Biochemist: The target is a HAD hydrolase-like protein from Ignavibacteriota.

Target sequence: MKEIKVIVFDLGNVLIPFDFEKIKTALNKIDMGMGDHYAQIFEKNKEYFKNFEKGKIIESDFISQNLKWLDNKFDGEKFCEIFSDMFELNEKTISLLPRLKKYYRLILLSNTNSIHKKFGWEKYEFLCYFEKLILSHEVGALKPEKEIYNAVMDFTRESATSHLFIDDIYDYAAAAKKLGWDAIHFKNYEMLVDELKDRNIFVNI

Starting antibody Fv: VH: EVQLLESGGGLVQPGGSLRLSCAASGFTFSGYIMNWVRQAPGKGLEWVSSIEDITDDIYYADSVKGRFTISRDNSKNTLYLQMNSLRAEDTAVYYCAGQDLVYLKHVWGQGTTVTVSS VL: DIQMTQSPSSLSASVGDRVTITCRSSQRVSTSLNWYQQKPGKAPKLLIFVASNLRSGVPSRFRGSGSETDFTLTISGLQPEDSATYYCQQDFSLPITFGGGTKVEIK

Structural biologist: Every structure and binding outcome here is computed rather than measured.

Biochemist: Numbering each chain sequentially, the first design combines VH Leu104 to Phe with VL Ser30 to Glu, Phe49 to Ile and Asp91 to Ser. Does that weaken binding?

Structural biologist: Yes, severely, in the prediction. In the starting design, our template, VH Leu104 rests on target Glu125 and Tyr129, and VL Phe49 on target Cys128. VL Asp91 makes a backbone hydrogen bond with target Lys102, which VL Ser30 grazes. The variant has no reliable pose, and no single edit can be blamed.

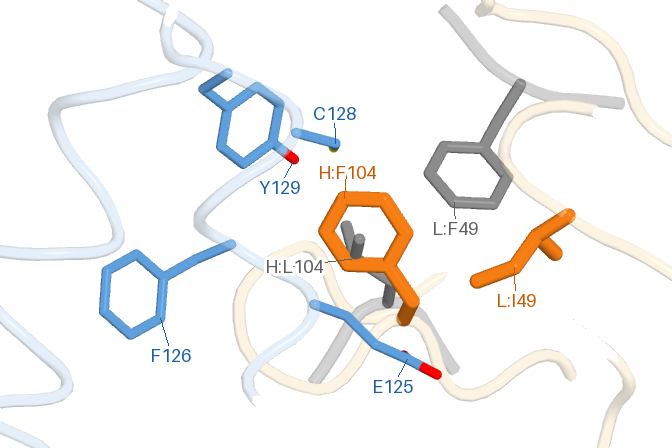
VH Leu104 to Phe and VL Phe49 to Ile near target Glu125, Cys128 and Tyr129, with old side chains gray, new ones orange and target residues blue. The close-ups each come from a single predicted structure, whose polar contacts are dashed; a bond that most other predictions lack is treated as absent in the text.

Biochemist: Take VH Leu101 to Asp and Val102 to Ile, with VL Phe49 to Leu and Asp91 to Arg. Stronger, weaker or unchanged?

Structural biologist: Predicted to be much weaker, with no dependable placement. VH Leu101 normally covers target Pro98, and VH Val102 fits against target Glu91, Ile94 and Ser95. Burying a charge there, or bringing arginine toward target Lys102, could be costly, but the edits can't be separated.

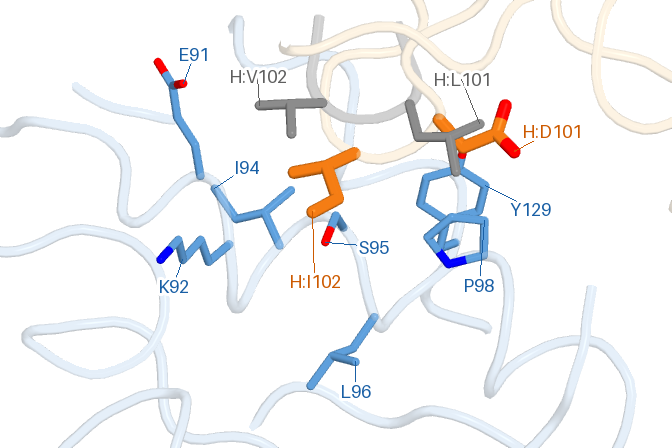
VH Val102 to Ile and Leu101 to Asp, laid onto the template's pose near target Ile94, Ser95 and Pro98.

Biochemist: Any binding penalty from VH Leu104 to Asp alone?

Structural biologist: Yes, a large predicted penalty, and the pose becomes uncertain. This CDR-H3 leucine lies against target Glu125 and Tyr129. Aspartate probably sacrifices that nonpolar packing while placing one negative charge beside another.

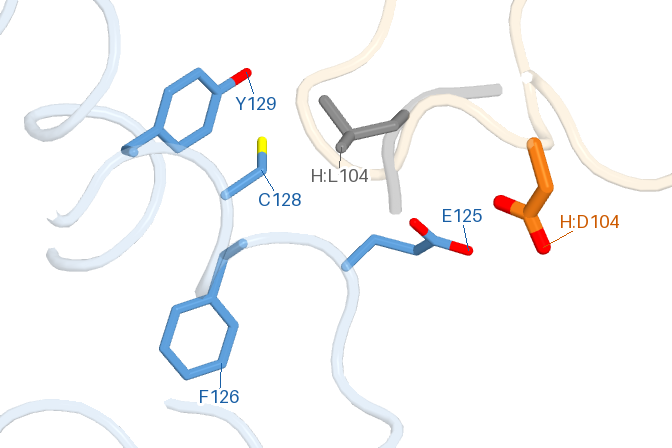
VH Leu104 to Asp, laid onto the template's pose beside target Glu125 and Tyr129.

Biochemist: Does VH Ile33 to Leu strengthen or weaken the complex?

Structural biologist: It greatly weakens the modelled complex, leaving no trustworthy pose. This CDR-H1 isoleucine only brushes target Arg99 and Ile205, so its contacts don't explain the loss. Its branching may help support the neighbouring loops.

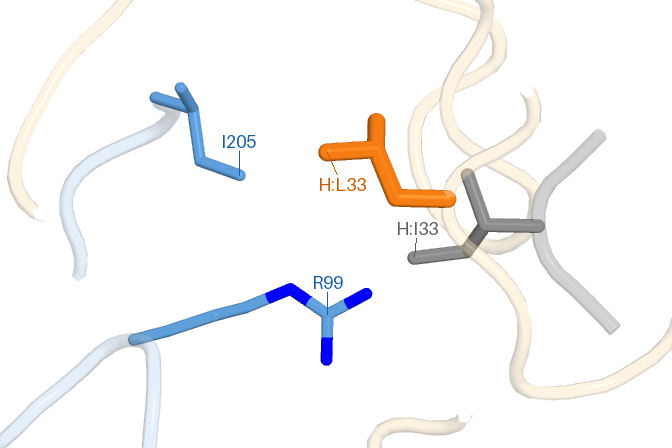
VH Ile33 to Leu near target Arg99 and Ile205.

Biochemist: What would you expect from VH Glu52 to Asp?

Structural biologist: Expect stronger binding. Like the glutamate, this CDR-H2 aspartate forms a salt bridge with target Arg99 and touches target Ile205. Elsewhere, VH Leu101 gains a backbone hydrogen bond with target Tyr129, and VL Thr31 a hydrogen bond with target Lys101. The shorter acid may let the whole antibody settle more snugly. This becomes the template.

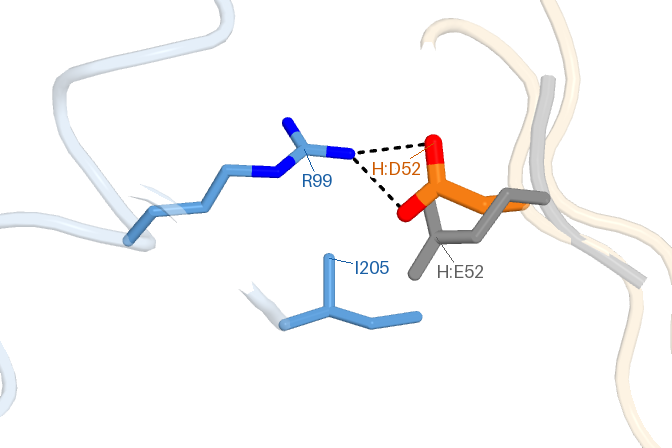
VH Glu52 to Asp beside target Arg99 and Ile205.

Biochemist: Is the version with VL Ser32 to Asp a better binder than that template?

Structural biologist: Yes, it's the better predicted binder. The CDR-L1 serine scarcely reaches target Lys102, whereas aspartate forms salt bridges with target Lys101 and Lys102. Matching that positive patch with an acid probably accounts for the gain, and the edit joins the template.

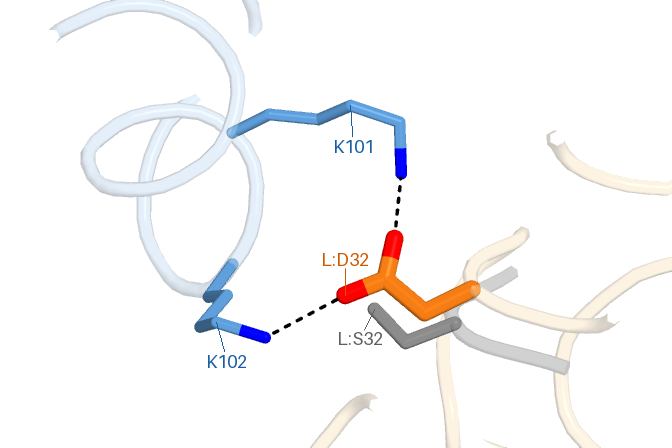
VL Ser32 to Asp beside target Lys101 and Lys102.

Biochemist: Do VH Ile33 to Val, Ile54 to Val, Tyr59 to His and Tyr103 to Phe together weaken binding?

Structural biologist: Yes, the prediction is far poorer and gives no convincing pose. In the template, VH Ile33 and Tyr59 lean on target Ile205, VH Ile54 skims target Arg99, and VH Tyr103 hydrogen-bonds to target Glu91. Every edit trims a side chain, so the losses may add up, though their shares are unknown.

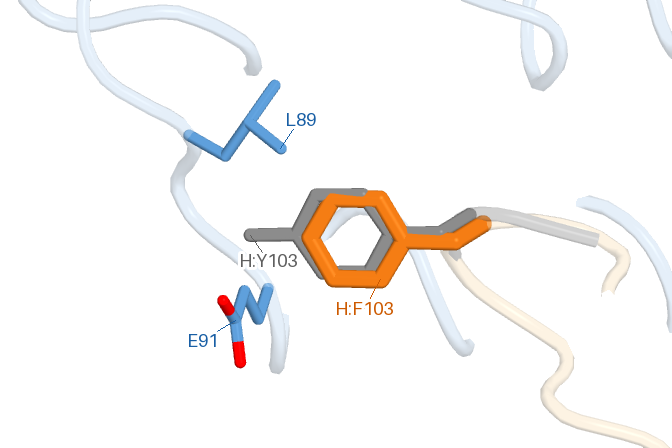
VH Tyr103 to Phe near target Leu89 and Glu91.

Biochemist: Where does VH Tyr103 to Val fall: stronger, weaker or no change?

Structural biologist: Much weaker, as computed. The CDR-H3 tyrosine lies against target Leu89 and Glu91 and hydrogen-bonds to the glutamate. Valine makes only glancing contact with target Leu89 and Glu125. It seems too short to replace the ring, and it has no hydroxyl.

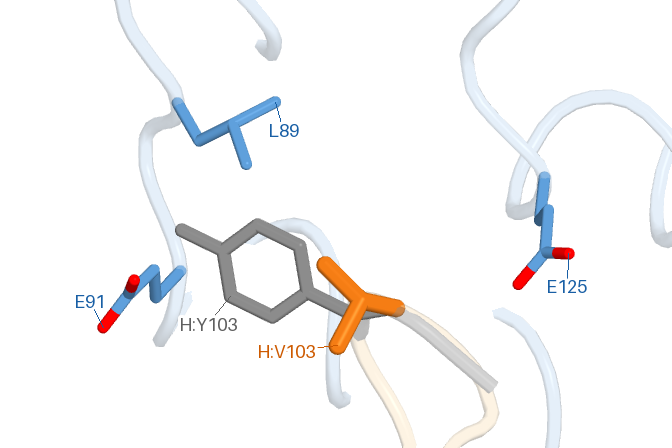
VH Tyr103 to Val near target Leu89, Glu91 and Glu125.

Biochemist: Is there a penalty for VH Ile33 to Tyr, Leu101 to Thr and Leu104 to Met, plus VL Asp91 to Ser?

Structural biologist: Yes, a heavy predicted one, with no settled pose. The edits alter residues that meet target Ile205, Pro98, Lys102 and the patch of Glu125, Cys128 and Tyr129. Reshaping so many contacts may spoil the fit, but none is tested alone here.

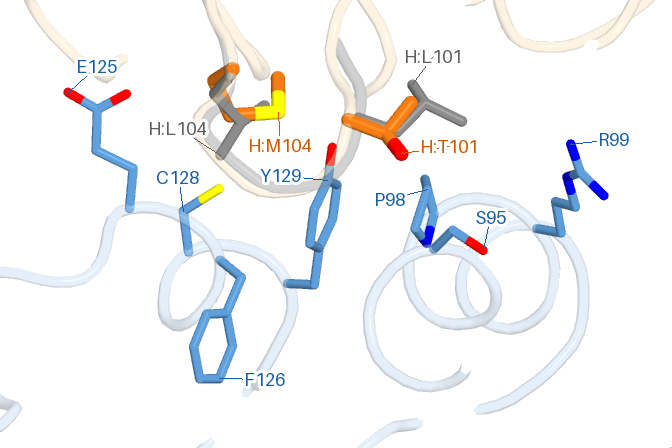
VH Leu104 to Met and Leu101 to Thr near target Pro98, Glu125, Cys128 and Tyr129.

Biochemist: Does VH Val102 to Tyr make the complex stronger or weaker?

Structural biologist: Far weaker in the model, which can't place the antibody reliably. Valine nestles against target Glu91, Ile94 and Ser95 on a helix. I infer that there is too little room for an aromatic ring.

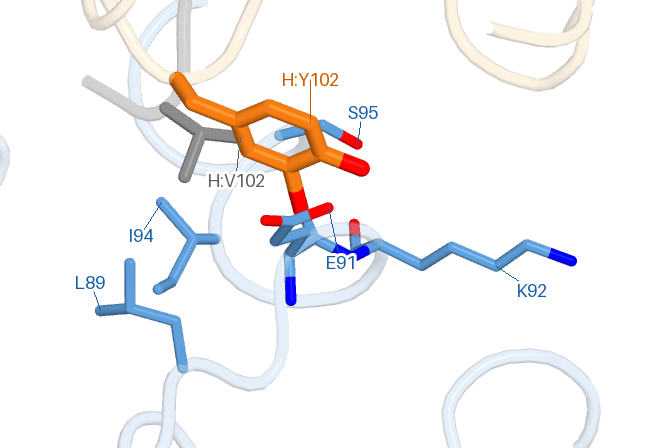
VH Val102 to Tyr near target Glu91, Ile94 and Ser95.

Biochemist: What should I expect from VH Ile54 to Leu?

Structural biologist: Probably stronger binding, by the prediction. In CDR-H2, isoleucine only grazes target Ser95, Arg99 and Tyr189, while leucine packs against the last two. VH Asp57 also gains a hydrogen bond to target Asn204. Branching farther from the backbone may put the same bulk within better reach. The template takes this edit.

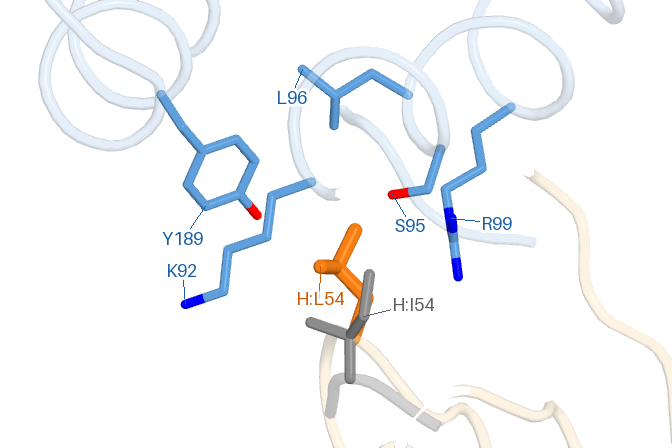
VH Ile54 to Leu near target Ser95, Arg99 and Tyr189.

Biochemist: Does VH Gln99 to Val give a better binder than the template?

Structural biologist: No, they're predicted to be on par. Neither residue at this CDR-H3 position keeps a steady hold on the target. VH Leu104 loses its contact with target Cys128, at no apparent cost. The template stays as it is.

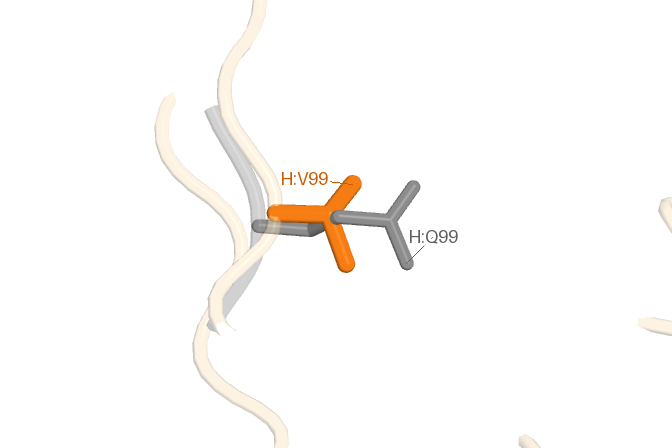
VH Gln99 to Val, with no target residue close enough to draw.

Biochemist: Does VH Leu104 to Val weaken binding?

Structural biologist: Yes, it's predicted to. Valine still meets target Glu125 and Tyr129 but no longer Cys128, and VH Asp53 loses its salt bridge with target Arg99. The previous design sheds the cysteine contact harmlessly, so a shift that breaks the bridge may matter more. Valine costs less than aspartate, consistent with a preference for nonpolar side chains.

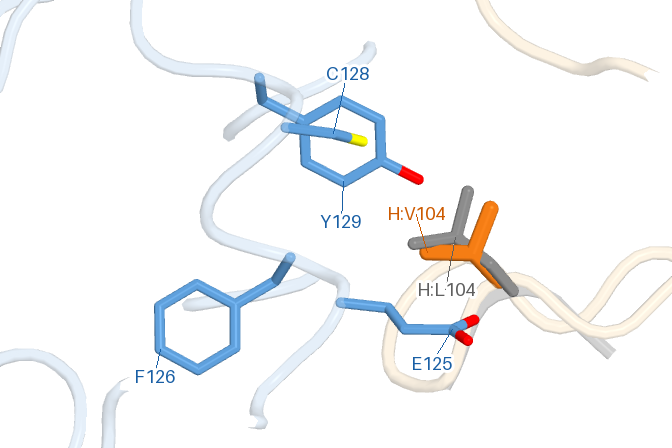
VH Leu104 to Val beside target Glu125, Cys128 and Tyr129.

Biochemist: How would you sort VH Tyr103 to Phe on its own: stronger, weaker or unchanged?

Structural biologist: Weaker, according to the model. The ring still rests on target Leu89 and Glu91, but the hydrogen bond to the glutamate goes with the hydroxyl. The loss is milder than with valine, suggesting that both ring and hydroxyl contribute.

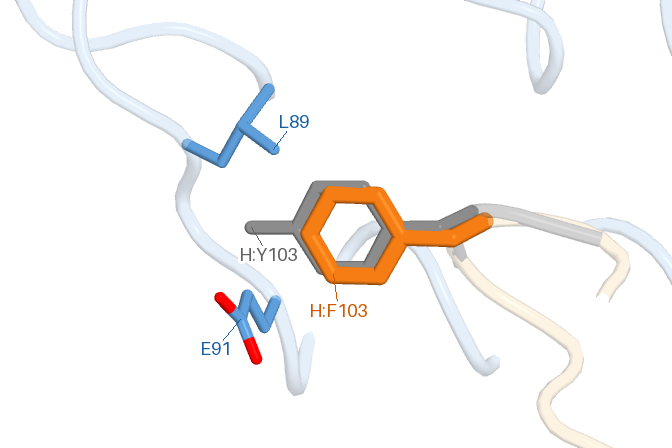
VH Tyr103 to Phe beside target Leu89 and Glu91.

Biochemist: Any penalty from VH Gln99 to Val with VL Ser52 to Lys, Arg55 to Lys and Leu94 to Tyr?

Structural biologist: None; it's a predicted gain, and all four enter the template. Yet none of the new residues steadily touches the target, and of the old ones only VL Leu94 brushes it, at Ile205.

The contacts shift elsewhere. VH Thr55 now meets target Ile205, while VH Ile33 and Asp52 leave it and VH Asp57 releases target Asn204. VL Arg28 hydrogen-bonds to the backbone of target Lys102, and VL Phe92 packs against target Tyr103. The effect looks indirect. The VH edit is neutral alone, so the VL edits probably contribute, but I can't say which.

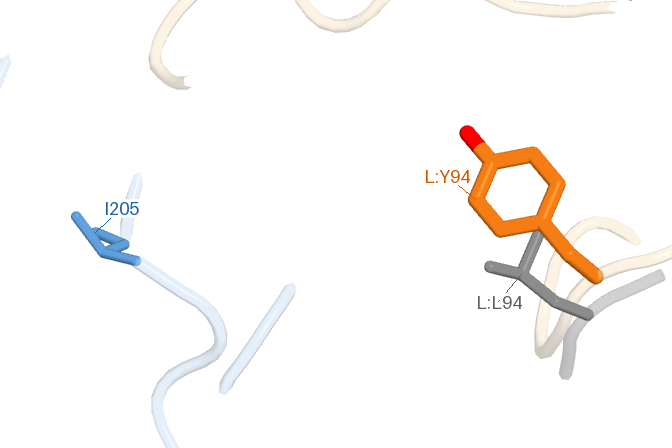
VL Leu94 to Tyr near target Ile205.

Biochemist: Does VH Thr55 to Ile strengthen or weaken the complex?

Structural biologist: It weakens the predicted complex. Threonine sits against target Ile205, whereas isoleucine meets target Asn204 instead, and the salt bridge from VH Asp53 to target Arg99 disappears. The larger side chain may nudge CDR-H2 out of position. The template keeps threonine.

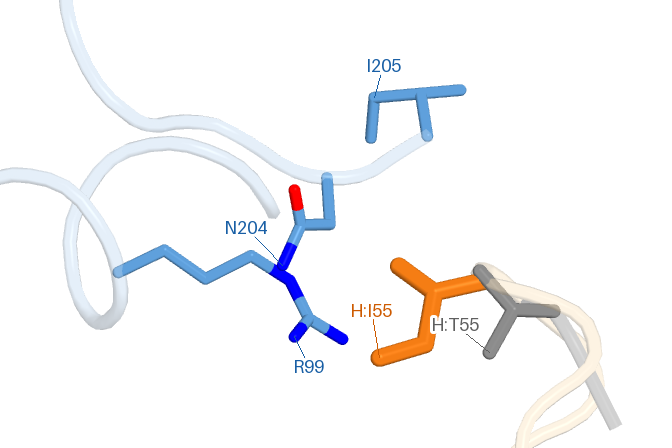
VH Thr55 to Ile near target Arg99, Asn204 and Ile205.

Biochemist: Which design is best overall?

Structural biologist: The current template, predicted to bind far better than the start, with a confident interface. It carries VH Glu52 to Asp, Ile54 to Leu and Gln99 to Val, and VL Ser32 to Asp, Ser52 to Lys, Arg55 to Lys and Leu94 to Tyr.

Its sequences: VH: EVQLLESGGGLVQPGGSLRLSCAASGFTFSGYIMNWVRQAPGKGLEWVSSIDDLTDDIYYADSVKGRFTISRDNSKNTLYLQMNSLRAEDTAVYYCAGVDLVYLKHVWGQGTTVTVSS VL: DIQMTQSPSSLSASVGDRVTITCRSSQRVSTDLNWYQQKPGKAPKLLIFVAKNLKSGVPSRFRGSGSETDFTLTISGLQPEDSATYYCQQDFSYPITFGGGTKVEIK

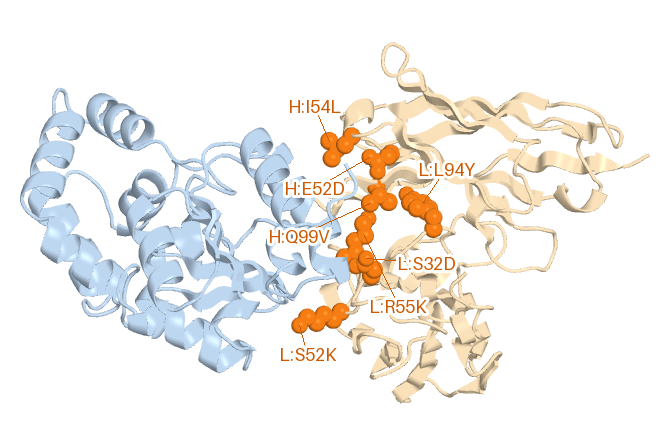
The whole final complex, with the target pale blue, the binder pale orange and side chains that differ from the start as orange spheres.

Biochemist: So what does this target want from a binder?

Structural biologist: The predictions favor short acids facing its basic residues: VH Asp52 and Asp53 at target Arg99, and VL Asp32 at target Lys101 and Lys102. Hydrogen bonds from VL Arg28, Ser30, Thr31, Asp91 and Phe92 surround those lysines.

They also favor closely fitted packing from CDR-H3: VH Leu101 on target Pro98, a compact VH Val102 against target Ile94, and VH Leu104 on target Tyr129. VH Tyr103 is best with both its ring and its hydroxyl at target Leu89 and Glu91. VL Phe49, Val50 and Asn53 cover target Cys128, and VH Thr55 suits target Ile205. Leucine is preferred at VH 54, though its packing isn't steady in the final model.

They argue against an acid or a shorter side chain at VH 104, a bulky ring at VH 102, and dropping the tyrosine at VH 103. Even modest swaps, leucine at VH 33 or isoleucine at VH 55, are predicted to cost binding.